# Nanobody mutations against an archaeal TusA family sulfurtransferase

The target was a sulfurtransferase TusA family protein from Archaea.

Target sequence: MADEELDVKGLTCPGPLVETRKKLKRMEVGATLLIRGDHAPSKKEVPETLAELGHEVISVTEDAGAWEVVVKKKV

Starting nanobody, numbered sequentially rather than by an antibody scheme: QVQLQESGGGLVQPGGSLRLSCAASGSISPKYIMGWYRQAPGKQREPVAISFSVDRIRYAEPVKGRFTISRDNAQNKVYLQMNSLKPEDTAVYYCWLFDLERVELSWGQGTQVTVSS

Co-folded model of the target and the binder:
Amino acid sequence: MADEELDVKGLTCPGPLVETRKKLKRMEVGATLLIRGDHAPSKKEVPETLAELGHEVISVTEDAGAWEVVVKKKV
Amino acid sequence: QVQLQESGGGLVQPGGSLRLSCAASGSISPKYIMGWYRQAPGKQREPVAISFSVDRIRYAEPVKGRFTISRDNAQNKVYLQMNSLKPEDTAVYYCWLFDLERVELSWGQGTQVTVSS
């Protein structure tokens, strides 16, 4: 299970990414974060941006118009 | 702290074009995202175009094929070329910048775009 969770449903770009970066900044390196959202473009842009920042994207899944991203803070 | 200054708004007839500019100044990290939102009277602010990087760009469906976002990273500027303008494009257009390292979101003051006969 992920160490932390974040719900960004209802937010449009760049909101999901903004909230994710705020949460990650407070987390320890090595901890995992589950991100739940429903803005379709952010399903791709959140994990891609986090990977560019040096974090490990563990999974990206989608169900019925909602998505989940699990990421491990590496830096 | 980042300051954003929009320019290029105005009044234009349907079918016309405008080019919006946004200049960012202040303390900005090398990694940031810039984009445009708009807000029509009585409506919620909505995304228009987002430049996640030089190569990762997104447009809202109503503006695809008509609007083009571009950026000049050397001058920390973003542009919005708006062609084939329609009355429904009438709104205040806001530039924004999200500094990925500082985790700071900044908004400009907005520039009015009015498309009317």

All structures and outcomes described here were computational predictions, untested by experiment.

## Design 1: F52T and F98H

In the starting nanobody, the first template, F52 in CDR2 lay against target E45, and F98 in CDR3 against target L17, V18 and R21. Mutating them to threonine and histidine gave a large predicted loss. The pose shifted: T52 hydrogen-bonded to target E52, H98 no longer reached target L17, and framework Y37 lost its hydrogen bonds to target T12 and C13. One or both phenylalanines may have helped seat the binder.

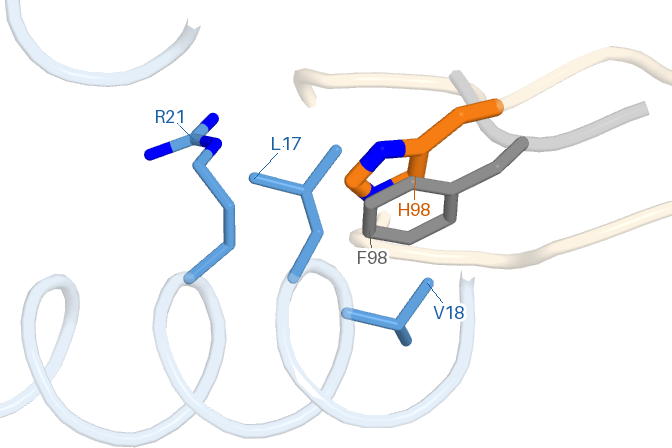
F98H beside target L17, V18 and R21, with the old side chain in gray, the new in orange and target residues in blue. Throughout, dashed lines are the polar contacts of just the one model drawn; only those that persist from model to model count as bonds in the text.

## Design 2: F98L and E101D

Leucine replaced the F98 ring that covered target L17, V18 and R21, and aspartate replaced E101, which grazed target R21. The result was a predicted loss. L98 retained only target V18, while D101 stayed peripheral, suggesting that leucine covered this helix less well.

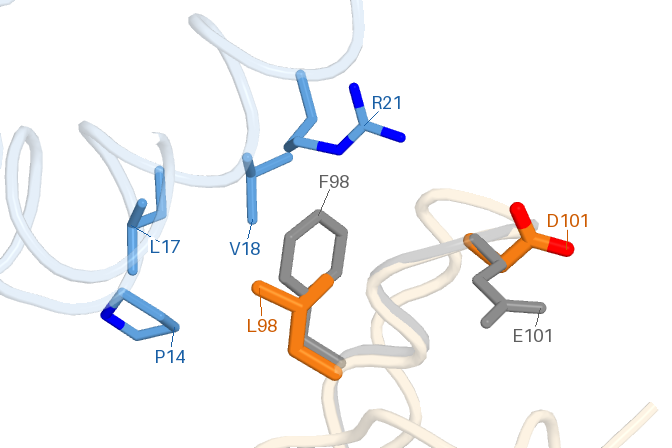
F98L and E101D with target P14, L17, V18 and R21.

## Design 3: E101Y and V103W

Aromatic residues replaced E101, at the edge of target R21, and V103, which rested on target R21 and K22. A large predicted loss followed. The binder could not be placed reliably, perhaps because the added CDR3 bulk was hard to accommodate.

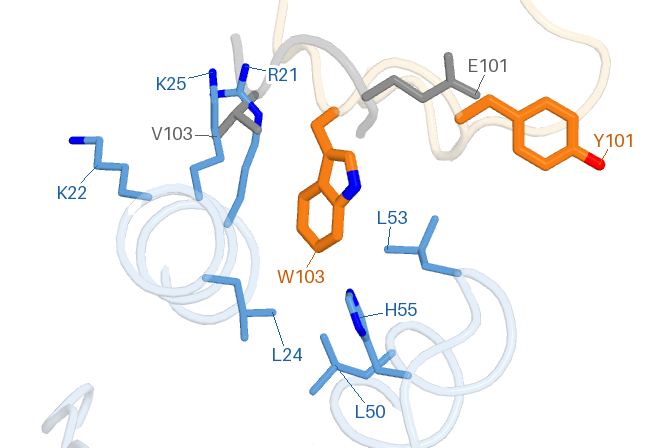
E101Y and V103W with target residues including R21, K22 and K25.

## Design 4: F98R and V103L

These mutations altered F98, on target L17, V18 and R21, and V103, on target R21 and K22. The predicted loss was large. No dependable pose emerged; a positive charge near target R21 was plausibly unfavorable, although the larger L103 could also have contributed.

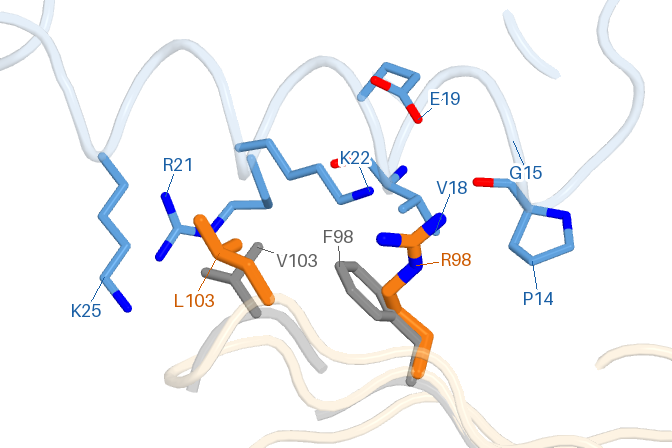
F98R and V103L laid onto the template's pose, with target residues including V18, R21 and K22.

## Design 5: I50T and R56N

Both mutations fell in CDR2, where I50 touched target C13, and R56 formed salt bridges with target E45, E48 and E52 and a hydrogen bond with T49. Together they produced a predicted loss. T50 still touched target C13, but N56 only brushed target E48. A short, neutral amide was probably a poor substitute for arginine on this acidic helix.

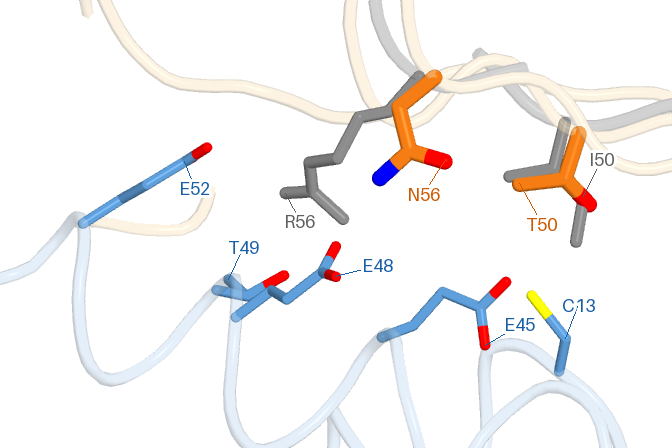
I50T and R56N with target C13, E45, E48, T49 and E52.

## Design 6: R56K and W96V

R56, the partner of the target's acidic helix, became lysine, and W96, which lay on target P14, became valine. This design suffered a large predicted loss. Its placement was uncertain, leaving no contacts to interpret. Charge was conserved, so the missing guanidinium group or tryptophan ring may have mattered.

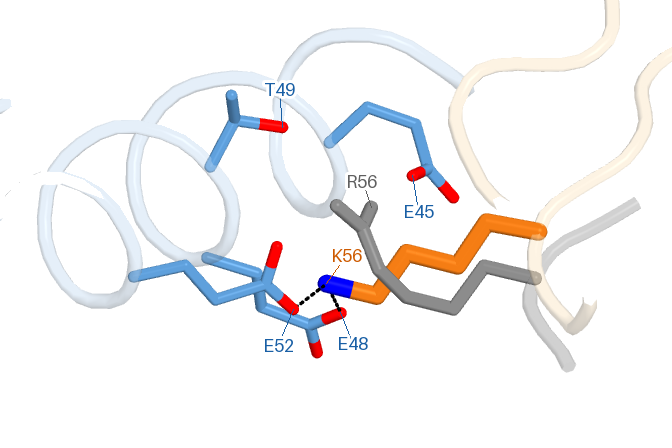
R56K with target E45, E48, T49 and E52.

## Design 7: I50M and F98L

Methionine replaced I50 beside target C13, and leucine replaced F98 over target L17, V18 and R21. The pair brought a predicted loss. M50 preserved its contact, but L98 missed target R21 and binder V103 left target K22. As in design 2, leucine seemed to lack the ring's reach.

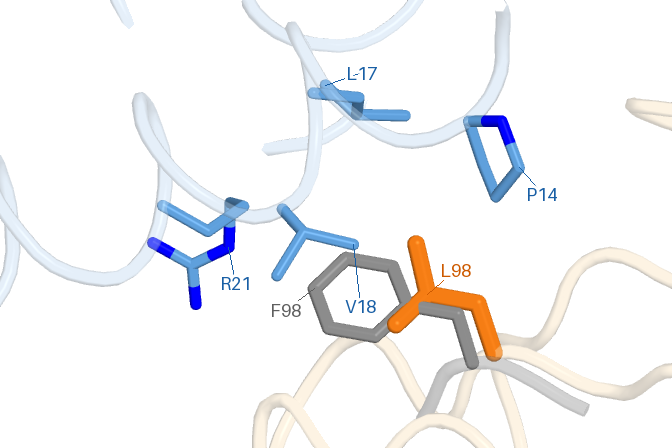
F98L with target P14, L17, V18 and R21.

## Design 8: R58S and R102L

This design removed R58, which paired with target E45 but sat near the like-charged K44, and R102, which skimmed target K25. The prediction was essentially unchanged, and the template was retained. S58 only grazed target P41, and L102 target K25. Losing the salt bridge may have been offset by relief of repulsion.

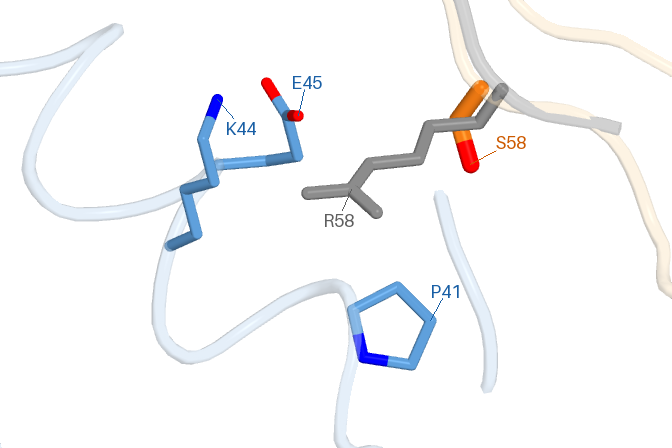
R58S with target P41, K44 and E45.

## Design 9: I50L and L105G

I50, against target C13, became leucine, and L105, in marginal contact with target P14 and V18, became glycine. The mutations yielded a predicted gain, and this design became the template.

L50 now lay on target P14, while G105 made no persistent contact. Binder F52 also reached target P14, binder R58 met target C13, and K31 in CDR1 met target L53, although framework Y37 gave up its hydrogen bonds. Altered branching at position 50, reduced bulk at 105, or both may have let the binder settle differently around the target loop.

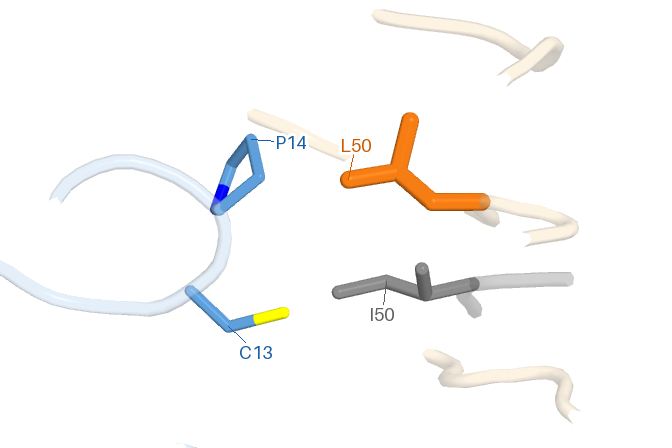
I50L with target C13 and P14.

## Design 10: R56Y and L100W

Tyrosine replaced R56, which engaged target E45, T49 and E52. Tryptophan replaced L100, which nestled among target L17, T49 and L53 and hydrogen-bonded through its backbone to target R21. A large predicted loss resulted. Y56 hydrogen-bonded to target E48, and W100 lay against target R21 and L53, away from L17 and T49. Lost charge pairing and a poorly fitting ring were both plausible causes.

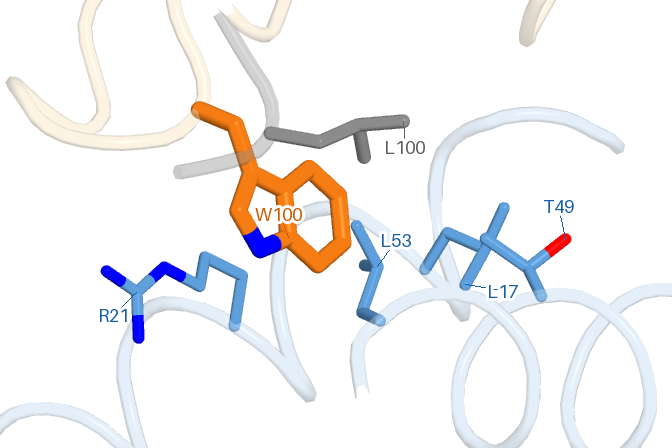
L100W with target L17, R21, T49 and L53.

## Design 11: W96M and E101Q

W96, which covered target P14 and V18, became methionine, and E101, loosely adjoining target R21 and L53, became glutamine. The prediction showed a large loss. There was no trustworthy pose to explain it, although aromatic rings often stack well on proline, which methionine could not reproduce.

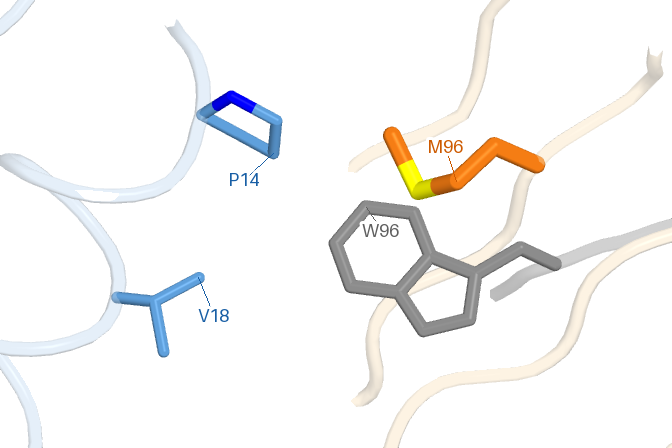
W96M with target P14 and V18.

## Design 12: F52Y and V103A

A hydroxyl was added to F52, which contacted target C13, P14, L17 and E45, and V103 was trimmed where it met target R21, K22 and K25. The outcome was a predicted gain, and both mutations passed into the template.

Y52 stayed on target P14, L17 and E45 and added a hydrogen bond to E45, while A103 kept valine's partners. The backbone of binder E101 bonded to target R21, and binder E104 paired with target K25, though binder R56 lost its salt bridge to target E45. The hydroxyl may have suited this partly polar site, and alanine may have let CDR3 approach more closely, but neither effect was isolated.

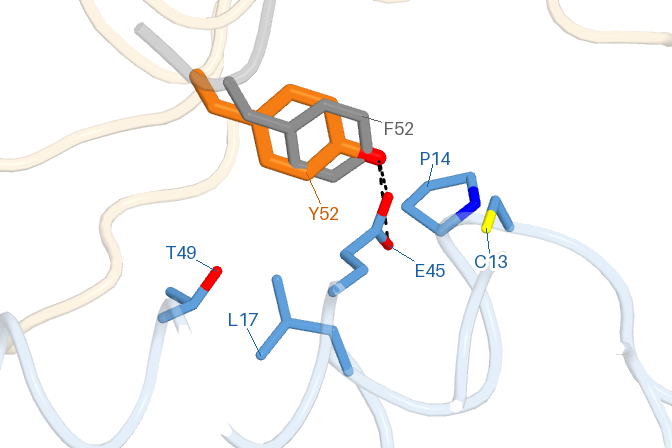
F52Y with target C13, P14, L17, E45 and T49.

## Design 13: R56Q and E104V

Neutral residues replaced R56, which bonded to target T49 and E52, and E104, the partner of target K25. This led to a predicted loss. Neither new side chain held a lasting contact, and binder R102 lost its backbone hydrogen bond to target K25. One or both salt bridges probably supported the interface.

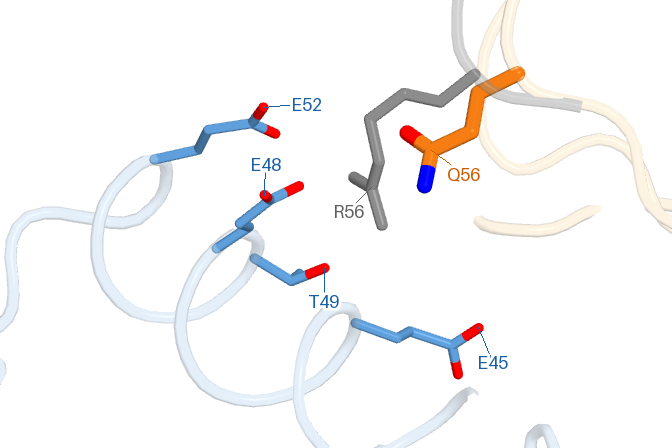
R56Q with target E45, E48, T49 and E52.

## Design 14: R56K and L100W

Lysine took the place of R56 at target T49 and E52, and tryptophan that of L100 among target L17, T49 and L53. The predicted loss was substantial. W100 kept leucine's partners, but K56 held only target T49, and binder R102 and E104 lost their bonds to target K25. Lysine's shorter reach, or tryptophan displacing the neighboring CDR3 residues, could have been responsible.

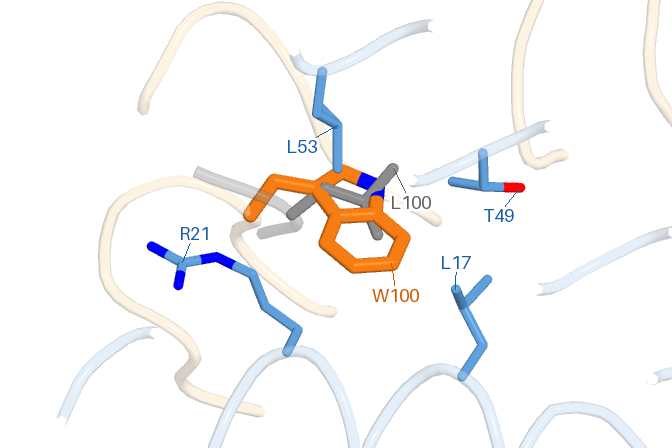
L100W with target L17, R21, T49 and L53.

## Design 15: L50P and Y52N

L50, on target P14, became proline, and Y52, spanning target P14, L17 and E45, became asparagine. The design registered a predicted loss. P50 still met target P14, but N52 disengaged, and binder R56 and R58 lost their salt bridges. Removing the ring or constraining the backbone probably rearranged CDR2.

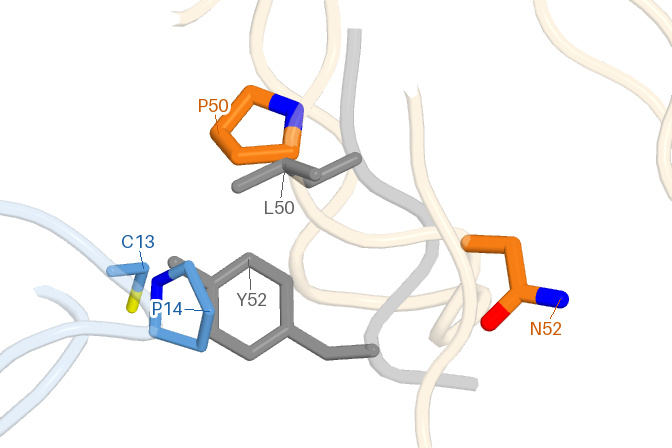
L50P and Y52N with target C13 and P14, the old binder laid onto the new pose.

## Design 16: Y52H and R58E

Both original residues bonded to target E45, with Y52 also covering target P14 and L17, and R58 touching target C13. Replacing them caused a large predicted loss. H52 retained only target E45, and E58 placed a negative charge beside that same glutamate. Since design 8 had tolerated serine at 58 in an earlier template, repulsion or reduced ring packing seemed likelier causes than the missing arginine alone.

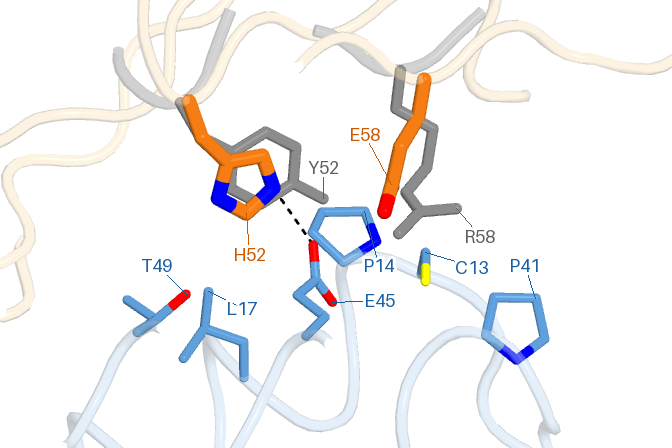
Y52H and R58E with target residues including C13, P14, L17 and E45.

## Design 17: Y52P and R102K

Proline replaced Y52 over target P14, L17 and E45, and lysine replaced R102, whose backbone bonded to target K25. A large loss was predicted. K102 preserved that bond, whereas P52 scarcely reached target E45, making position 52 the more probable source.

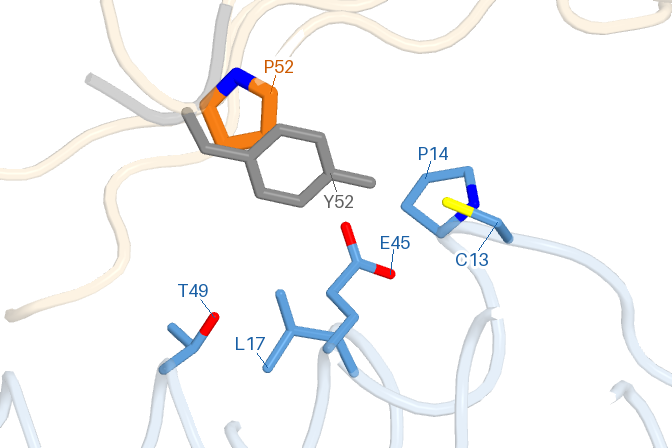
Y52P with target C13, P14, L17, E45 and T49.

## Design 18: Y52F and L100G

These mutations removed the Y52 hydroxyl, which bonded to target E45, and the L100 side chain, which sat among target L17, T49 and L53. They incurred a large predicted loss. The binder had no well-defined placement. Phenylalanine had served in earlier templates, so suspicion fell mainly on glycine's lack of packing and added flexibility.

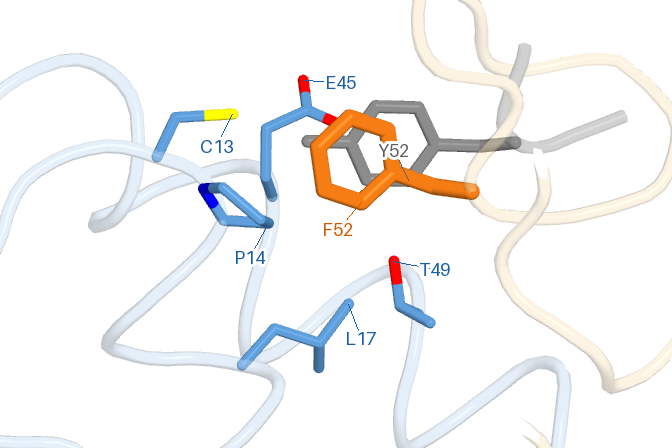
Y52F with target C13, P14, L17, E45 and T49.

## Design 19: Y52M and F98Y

Y52, on target P14, L17 and E45, became methionine, and F98, on target V18 and R21, became tyrosine. The combination gave a large predicted loss. Y98 kept the same partners, but M52 touched only target C13 and E45, without a hydrogen bond, and binder A103 left target K25. The missing ring at 52 was a likely cause, though the new hydroxyl at 98 could not be excluded.

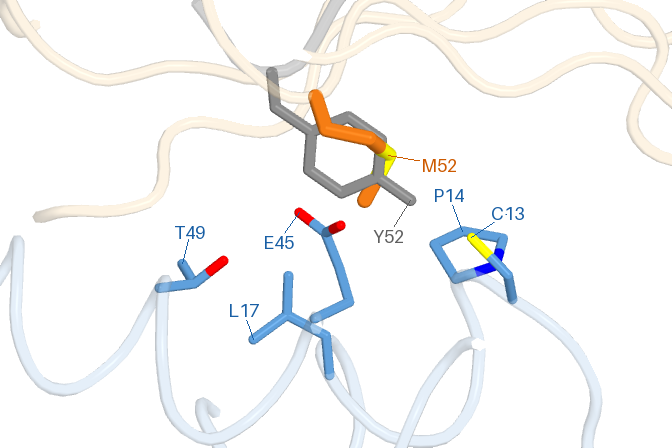
Y52M with target C13, P14, L17, E45 and T49.

## I50L, F52Y, V103A and L105G together

Design 12 was the best overall, a large predicted gain over the starting nanobody, with a confidently modelled interface.

Final sequence: QVQLQESGGGLVQPGGSLRLSCAASGSISPKYIMGWYRQAPGKQREPVALSYSVDRIRYAEPVKGRFTISRDNAQNKVYLQMNSLKPEDTAVYYCWLFDLERAEGSWGQGTQVTVSS

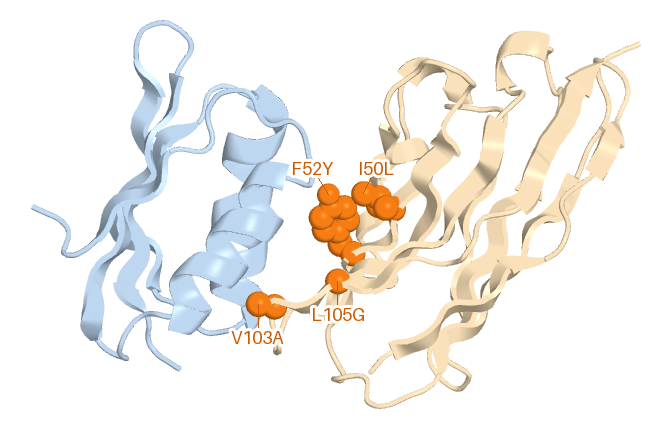
The final complex, with the target in pale blue, the binder in pale orange and side chains that differ from the start as orange spheres.

The predictions favored a hydrophobic center flanked by complementary charges, although paired mutations left individual contributions inferred. At the center, binder L50, Y52 and W96 gathered around target P14, F98 covered target V18 and R21, and L100 fitted among target L17, T49 and L53. The preferred side chains were aromatic at 52, 96 and 98, with tyrosine at 52 also bonding to target E45, and leucine at 50 and 100.

On the flanks, the predictions favored arginine at binder position 56 facing the acidic helix, and glutamate at 104 facing target K25. Small residues at 103 and 105 accompanied a CDR3 whose backbone bonded to target R21 and K25, while the arginines at 58 and 102 appeared replaceable in the starting design. The binder changes to avoid, on these predictions, were removing the central aromatic rings, replacing R56, putting glycine or tryptophan at 100, enlarging 103, and placing like charges beside target R21 or E45.